# Designing a minibinder for a CoA-binding protein

The target is a CoA-binding protein from the Bacteroidota/Chlorobiota group, possibly a single domain of it.

Target sequence: MTTEDVLNNYKKIAVLGFSQNPVRPSNHITIYLQKVGYTVYGVNPGLAGREVDGIKCYGSLSEIKDEVDIVNVFRNARYLPEIIDEVLSLPYKPKVIWTQLEVVNADAKARAIAAGIDYVEDKCIYVEHKLNPNVKK

Starting binder: DDEDEIDEEEFADYKTWYKMMLLAGMSRSEFIEIMREAMMKKYGGKLSAATIDARIERVMKRLEALQ

Here is the predicted structure of the unmutated complex.
């Protein structure tokens, strides 16, 4: 799927590496995604059970009771192998894994695709939403 | 202006934002507003608005020098 197809068709976004620190891109971008109409879930072990800037936070993907559509990854690429492991252990299959700028791992991408999960790599979800005229605003 | 007024981890976050500005065609003024909003949230009870604005200009000078 193209990035505009993903953003127009899916609504539930888990943000892996969400931060309460307002200078972190994952904080600002998650607030933006909620503002523009997505349902967002902040994932950070240190924030489990909290609500930060109106964002409900969870310690892990598996703690989220909803089936999320997009797994948006801000964490360092070294964590991608374990992130793929966790996604594949869920009782459902997310539609898309979306990694942010410089979050790249060819093996992790291949594993997700082999499991039938669409993959957006090395793209900023904020940029793709804000600047693509074909994305519904 | 003589010392690190900005945490280097925080500067790395601003570098990430700057890359997004360049890729997205975001205006310099929109980027500055994002930084100001973030700094006001983090430091608004500790630093004056004038001090925050001066800090933003130092960050912009550093970022533009890295091009």
């Amino acid at each position: 799927m193209t990035t505009e197809d993903v953003l127009n068709n899916y609504k539930k976004i888990a943000v892996l590496g969400f931060s309460q620190n307002p200078v972190r891109p994952s904080n600002h971008i998650t607030i933006y995604l909620q503002k523009v109409g997505y349902t967002v879930y902040g994932v950070n072990p240190g924030l489990a059970g909290r609500e930060v800037d109106g964002i409900k936070c969870y310690g892990s993907l598996s703690e989220i009771k909803d089936e999320v559509d997009i797994v948006n990854v801000f964490r360092n690429a070294r964590y991608l192998p374990e992130i793929i492991d966790e996604v594949l252990s869920l009782p459902y299959k997310p539609k898309v894994i979306w990694t942010q700028l410089e979050v790249v791992n060819a093996d992790a991408k291949a594993r997700a695709i082999a499991a039938g999960i669409d993959y957006v790599e090395d793209k900023c979800i904020y940029v793709e939403h804000k600047l693509n005229p074909n994305v519904k605003k | 202006d003589d010392e690190d007024e900005i945490d280097e981890e925080e500067f790395a976050d601003y570098k990430t934002w700057y890359k997004m500005m360049l890729l997205a065609g975001m205006s310099r003024s929109e980027f500055i507003e994002i930084m100001r909003e973030a700094m006001m949230k983090k430091y608004g009870g500790k630093l004056s608005a004038a001090t925050i604005d001066a800090r933003i200009e130092r960050v912009m000078k550093r970022l533009e020098a890295l091009q």

All structures and outcomes here are computer predictions, untested by experiment.

## Binder helices 1 and 2

Q: What comes of changing D to L at position 13, Y to M at 14 and A to V at 24, all in helix 1?

A: The predicted effect is negative relative to the starting design, which serves as the template. There, binder D13 forms a salt bridge with target R24, Y14 rests on target V23, and A24 meets target V127. Leucine cannot make that salt bridge, but the candidate has no reliable docked position and the edits cannot be judged separately.

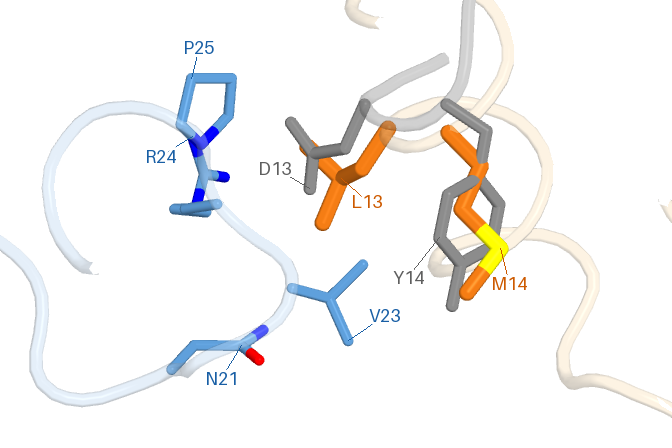
Edits D to L at 13 and Y to M at 14 near target V23, R24 and P25, with old side chains gray, new ones orange and target residues blue. Throughout, dashed lines are the polar contacts of just the one model drawn; the text counts only contacts that most of the models share.

Q: How does W to I at position 17, in helix 1, fare?

A: It is predicted to be severely damaging. Binder W17 hydrogen-bonds to the backbone of target V23 and lies against P25 and H28. Isoleucine has neither a side-chain donor nor a broad ring, which probably explains why no convincing complex emerges.

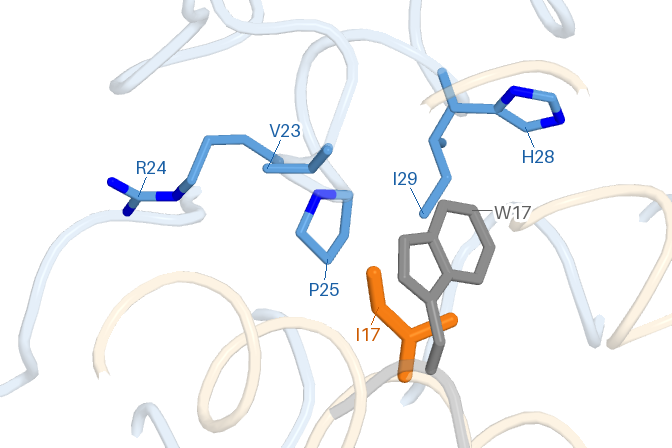
W to I at 17, laid onto the template's pose, near target V23, P25 and H28.

Q: What about D to E at position 13 and Y to I at 14, with K to L at 41 in helix 2?

A: This candidate comes out behind in the prediction, and its placement is uncertain. Glutamate keeps the charge that pairs with target R24 but carries it farther out. The other edits shorten side chains that touch target V23 and P22, respectively. Any of these could contribute.

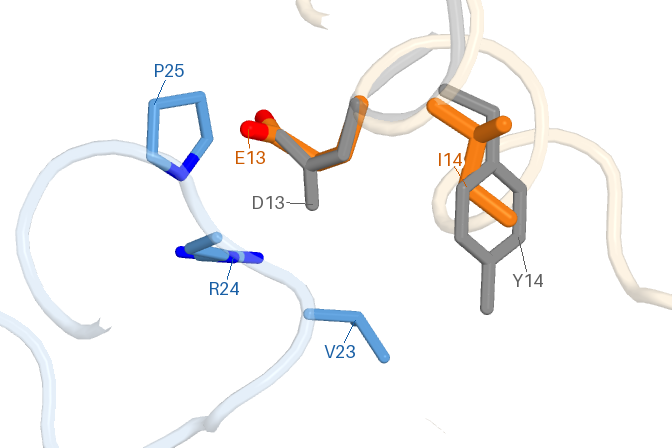
D to E at 13 and Y to I at 14 near target V23, R24 and P25.

Q: How do E to Q at position 10, I to P at 34 and A to I at 38 perform together?

A: They are far inferior by the score, with no dependable binding arrangement. In the template, binder E10 and A38 touch target V23, while I34 touches H28. Proline interrupts a helix's backbone hydrogen bonds, so its arrival in helix 2 is a plausible cause, though it is not tested alone.

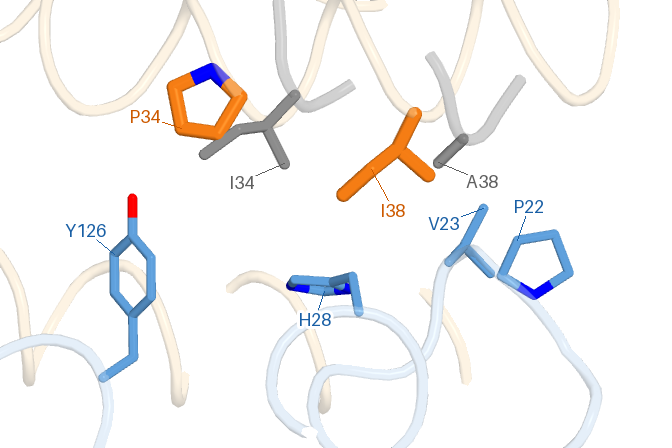
A to I at 38 and I to P at 34 near target P22, V23 and H28.

## Around the middle and end of helix 1

Q: What follows from A to I at position 24?

A: The predicted effect is negative. Binder A24 sits at the end of helix 1 against target V127, and with isoleucine the docking becomes uncertain. A side chain that branches right beside the backbone may fit poorly here.

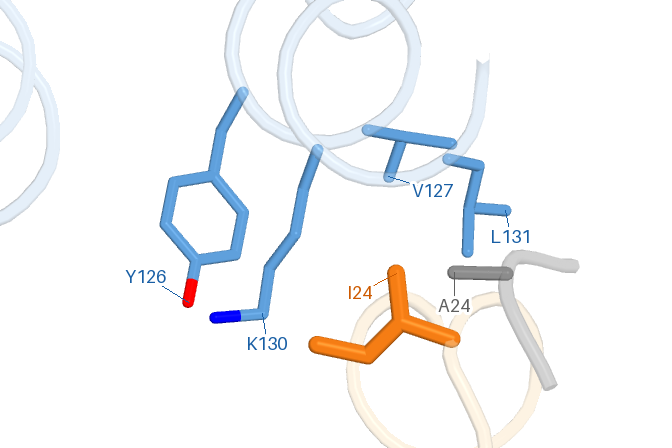
A to I at 24 near target Y126, V127, K130 and L131.

Q: How does a candidate with K to I at position 19, M to I at 20 and E to F at 37 compare?

A: It is inferior by the score and cannot be placed with confidence. Binder K19 forms a salt bridge with target E102, M20 lies against I29 and C124, and E37, in helix 2, only grazes H28. Giving up the salt bridge may be costly, but the three effects are entangled.

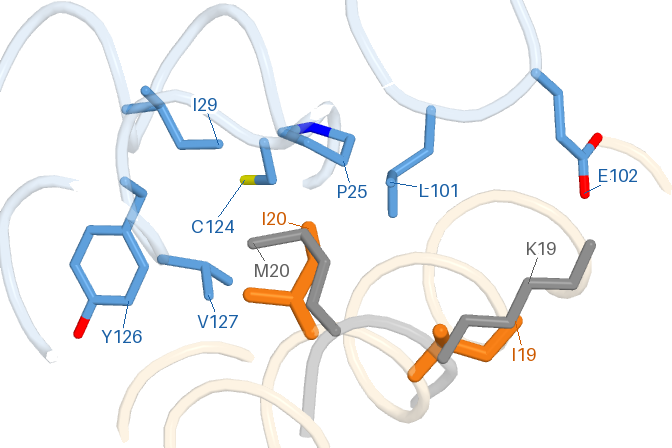
M to I at 20 and K to I at 19 near target I29, E102 and C124.

Q: What does T to M at position 16 do?

A: The predicted effect is strongly positive, and this candidate becomes the template. Threonine touches only target P25, whereas methionine keeps that contact and extends to L101 and E102. Its long, flexible, nonpolar side chain seems well suited to spanning these patches, and it also favors a helix more than threonine does. Elsewhere, binder M20 picks up target P25, and binder K42 settles against N21 and V23.

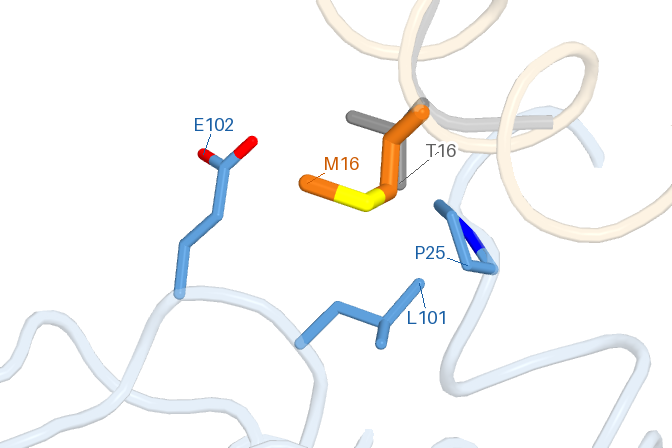
T to M at 16 near target P25, L101 and E102.

Q: What happens with A to L at position 24?

A: It is predicted to be advantageous and is carried forward. Where alanine meets just target V127, leucine also reaches Y126, K130 and L131 on the same helix. Binder M20 trades its contact with P25 for Y126 and V127.

Leucine branches one carbon farther out than isoleucine, which may let it cover this largely nonpolar surface without crowding. The isoleucine candidate lacked M16, however, so shape may not be the whole difference.

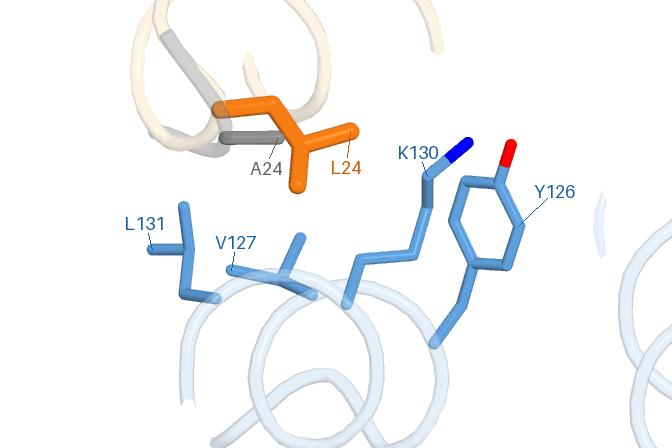
A to L at 24 near target Y126, V127, K130 and L131.

Q: What is the result of M to I at position 20, A to L at 38 and K to A at 61?

A: The candidate comes out ahead in the prediction, and all three edits enter the template. Binder I20 keeps target C124 and Y126 but loses I29 and V127. L38 brushes P22, V23 and H28, where alanine sat against V23. Position 61, in helix 3, has no lasting target contact either way.

These contacts do not explain the gain. They do show that the position 20 edit, seen earlier in a losing combination, can be accommodated.

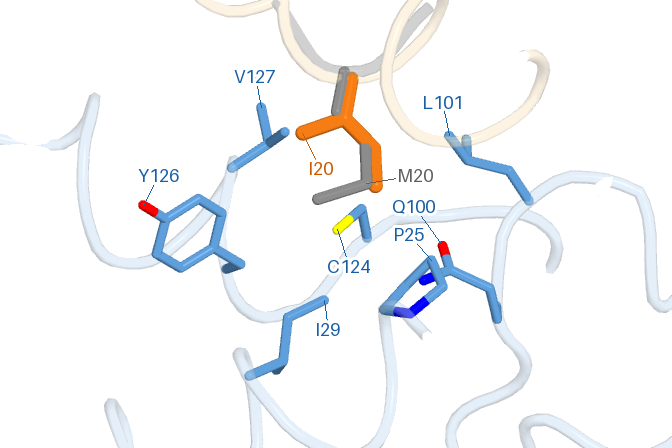
M to I at 20 near target I29, C124, Y126 and V127.

Q: How does W to Y at position 17 turn out?

A: It falls far behind in the prediction. Tyrosine hydrogen-bonds to the backbone of target V23 and R24 and lies against those residues and P25, but lacks tryptophan's contact with H28. Binder M16 also loses target E102, and binder K42 loses N21 and P22. Taken with the isoleucine result, this suggests that the size and shape of tryptophan's double ring matter beyond hydrogen bonding.

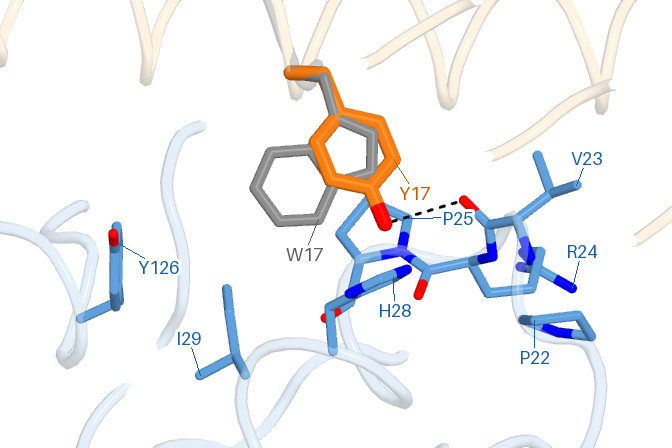
W to Y at 17 near target V23, R24, P25 and H28.

## Across the binder's surface

Q: What do L to K at position 22, in helix 1, and I to F at 34, in helix 2, bring?

A: The pair is superior by the score and joins the template. By this stage binder I34 no longer holds a steady target contact. Phenylalanine reaches target H28, offering one ring to another, and binder W17 gains I29. Position 22 stays off the interface, where lysine may suit solvent better than leucine. The new ring contact is an appealing explanation, but neither edit is isolated.

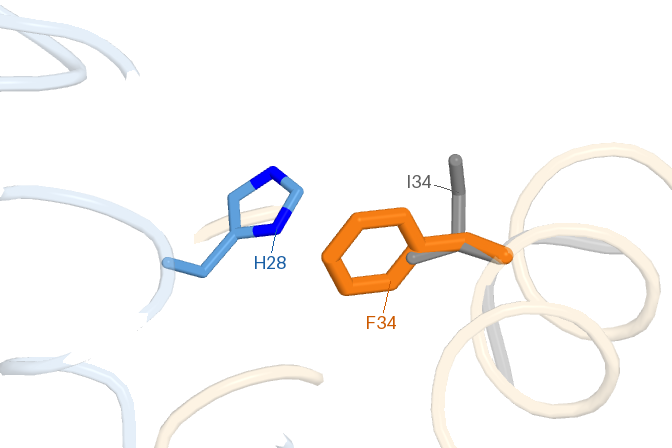
I to F at 34 near target H28.

Q: What about D to K at position 13, Y to I at 14 and M to V at 16?

A: The predicted effect is strongly negative, and the binder docks differently. K13 lies against target E102, giving up V23, P25 and the salt bridge to R24. I14 loses V23, and V16 only skims L101, where methionine spanned P25, L101 and E102. Charge reversal beside an arginine and the shorter side chains could all contribute.

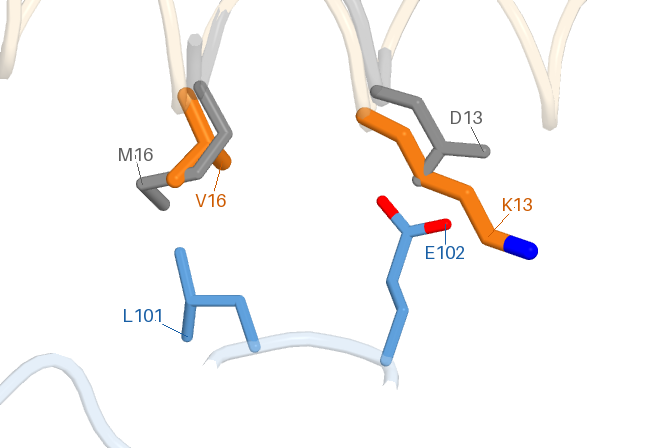
D to K at 13 and M to V at 16 near target L101 and E102, with the old binder laid onto the new pose.

Q: What is the effect of E to D at position 5?

A: It is predicted to be tolerated, with essentially no change, so the template stands. The edit keeps the charge of a binder loop residue that has no stable contact with the target in either form.

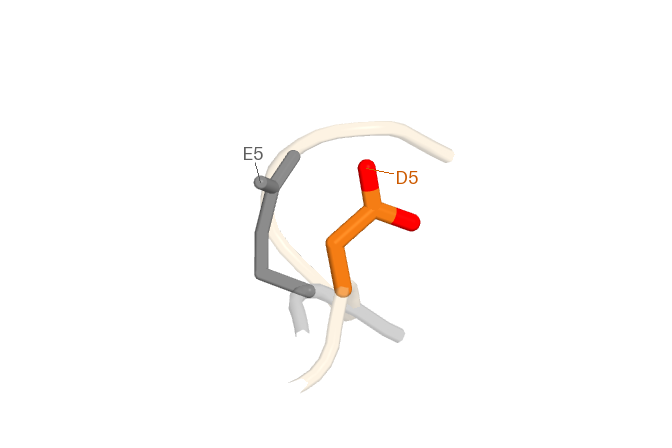
E to D at 5, with no target residue close enough to draw.

Q: How does Y to F at position 18, in helix 1, compare?

A: It comes out level in the prediction and is not adopted. Neither ring engages the target consistently, and the tyrosine hydroxyl appears dispensable.

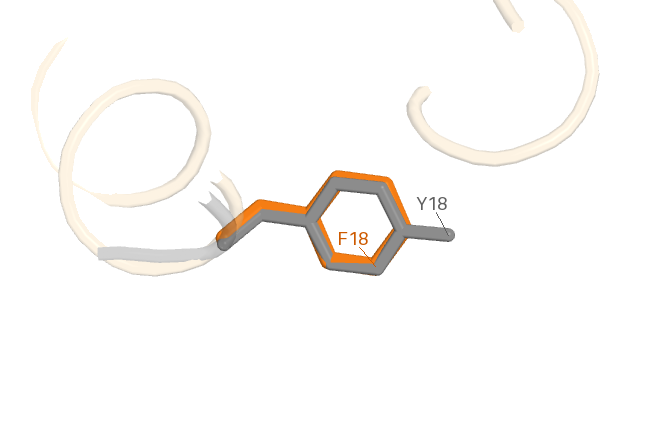
Y to F at 18, with no target residue near enough to show.

Q: What does M to Q at position 39, in helix 2, produce?

A: The predicted effect is neutral, and methionine stays. Neither side chain keeps in touch with the target. Binder E10 regains contact with target V23, without evident benefit.

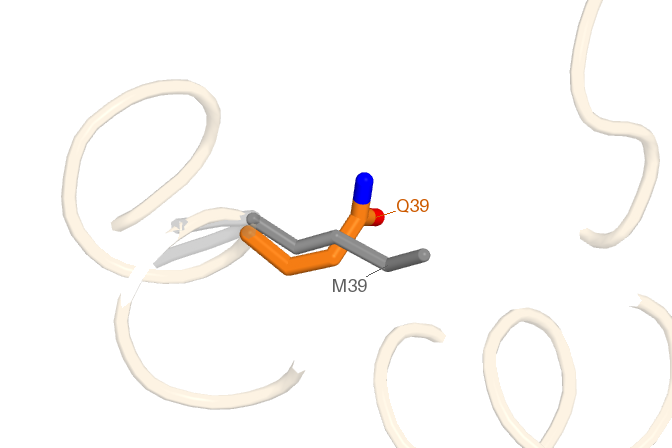
M to Q at 39, with no target residue within drawing range.

## Binder position 23 and other sites

Q: How do I to Q at position 20, L to H at 23 and K to Y at 42 fare together?

A: They are predicted to be highly damaging, leaving no trustworthy docked model. In the template, binder I20 lies against target C124 and Y126, L23 against L101 and V127, and K42 along N21, P22 and V23. Polar groups on the nonpolar patches may be unfavorable, as may a bulky ring at 42. The cause remains unresolved.

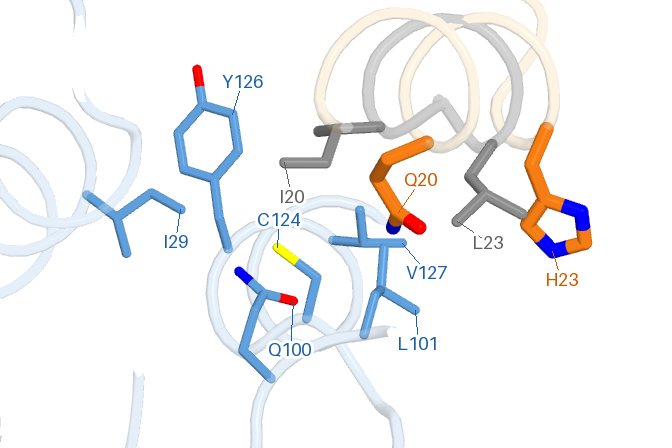
I to Q at 20 and L to H at 23, laid onto the template's pose, near target L101, C124, Y126 and V127.

Q: What happens with L to Q at position 23?

A: It is about equal by the score, and the template keeps leucine. Glutamine touches the same target residues, L101 and V127, perhaps through its methylene groups. Polarity at this position is therefore unlikely, by itself, to explain the previous result.

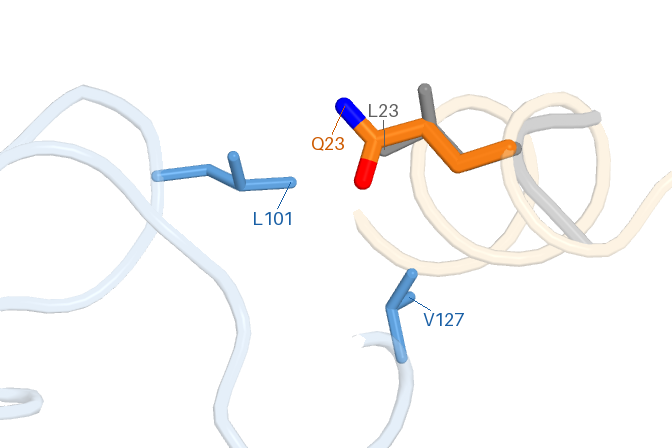
L to Q at 23 near target L101 and V127.

## The whole interface

The best design is far superior to the start by the score, and its interface is modelled with confidence. It carries M16, I20, K22, L24, F34, L38 and A61.

Final binder: DDEDEIDEEEFADYKMWYKIMKLLGMSRSEFIEFMRELMMKKYGGKLSAATIDARIERVMARLEALQ

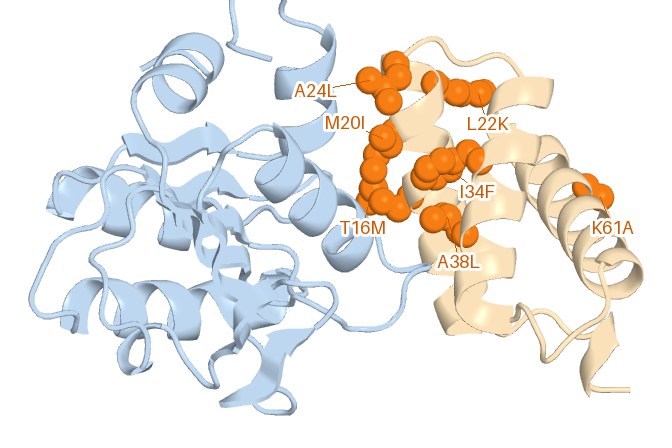
The final complex, with the target pale blue, the binder pale orange and side chains that differ from the start as orange spheres.

The predictions favor a binder whose first helix carries most of the interface. The clearest preferences are tryptophan at 17, bonded to the target's V23 backbone and covering P25, H28, I29 and Y126; methionine at 16, spanning target P25, L101 and E102; and leucine at 24, against target Y126, V127, K130 and L131.

Other features have support only from combined edits. Binder D13 and K19 complement the charges of target R24 and E102, Y14 covers V23, and nonpolar I20 meets C124 and Y126. From helix 2, F34 and L38 lie against target H28, while K41 and K42 line the loop around P22. Binder position 23 accepts leucine or glutamine, and the edits tried at 5, 18 and 39 matter little.

The predictions argue against smaller side chains at 17 and, on the starting design, isoleucine at 24. More tentatively, they discourage shortening M16, removing either salt bridge or putting proline in helix 2.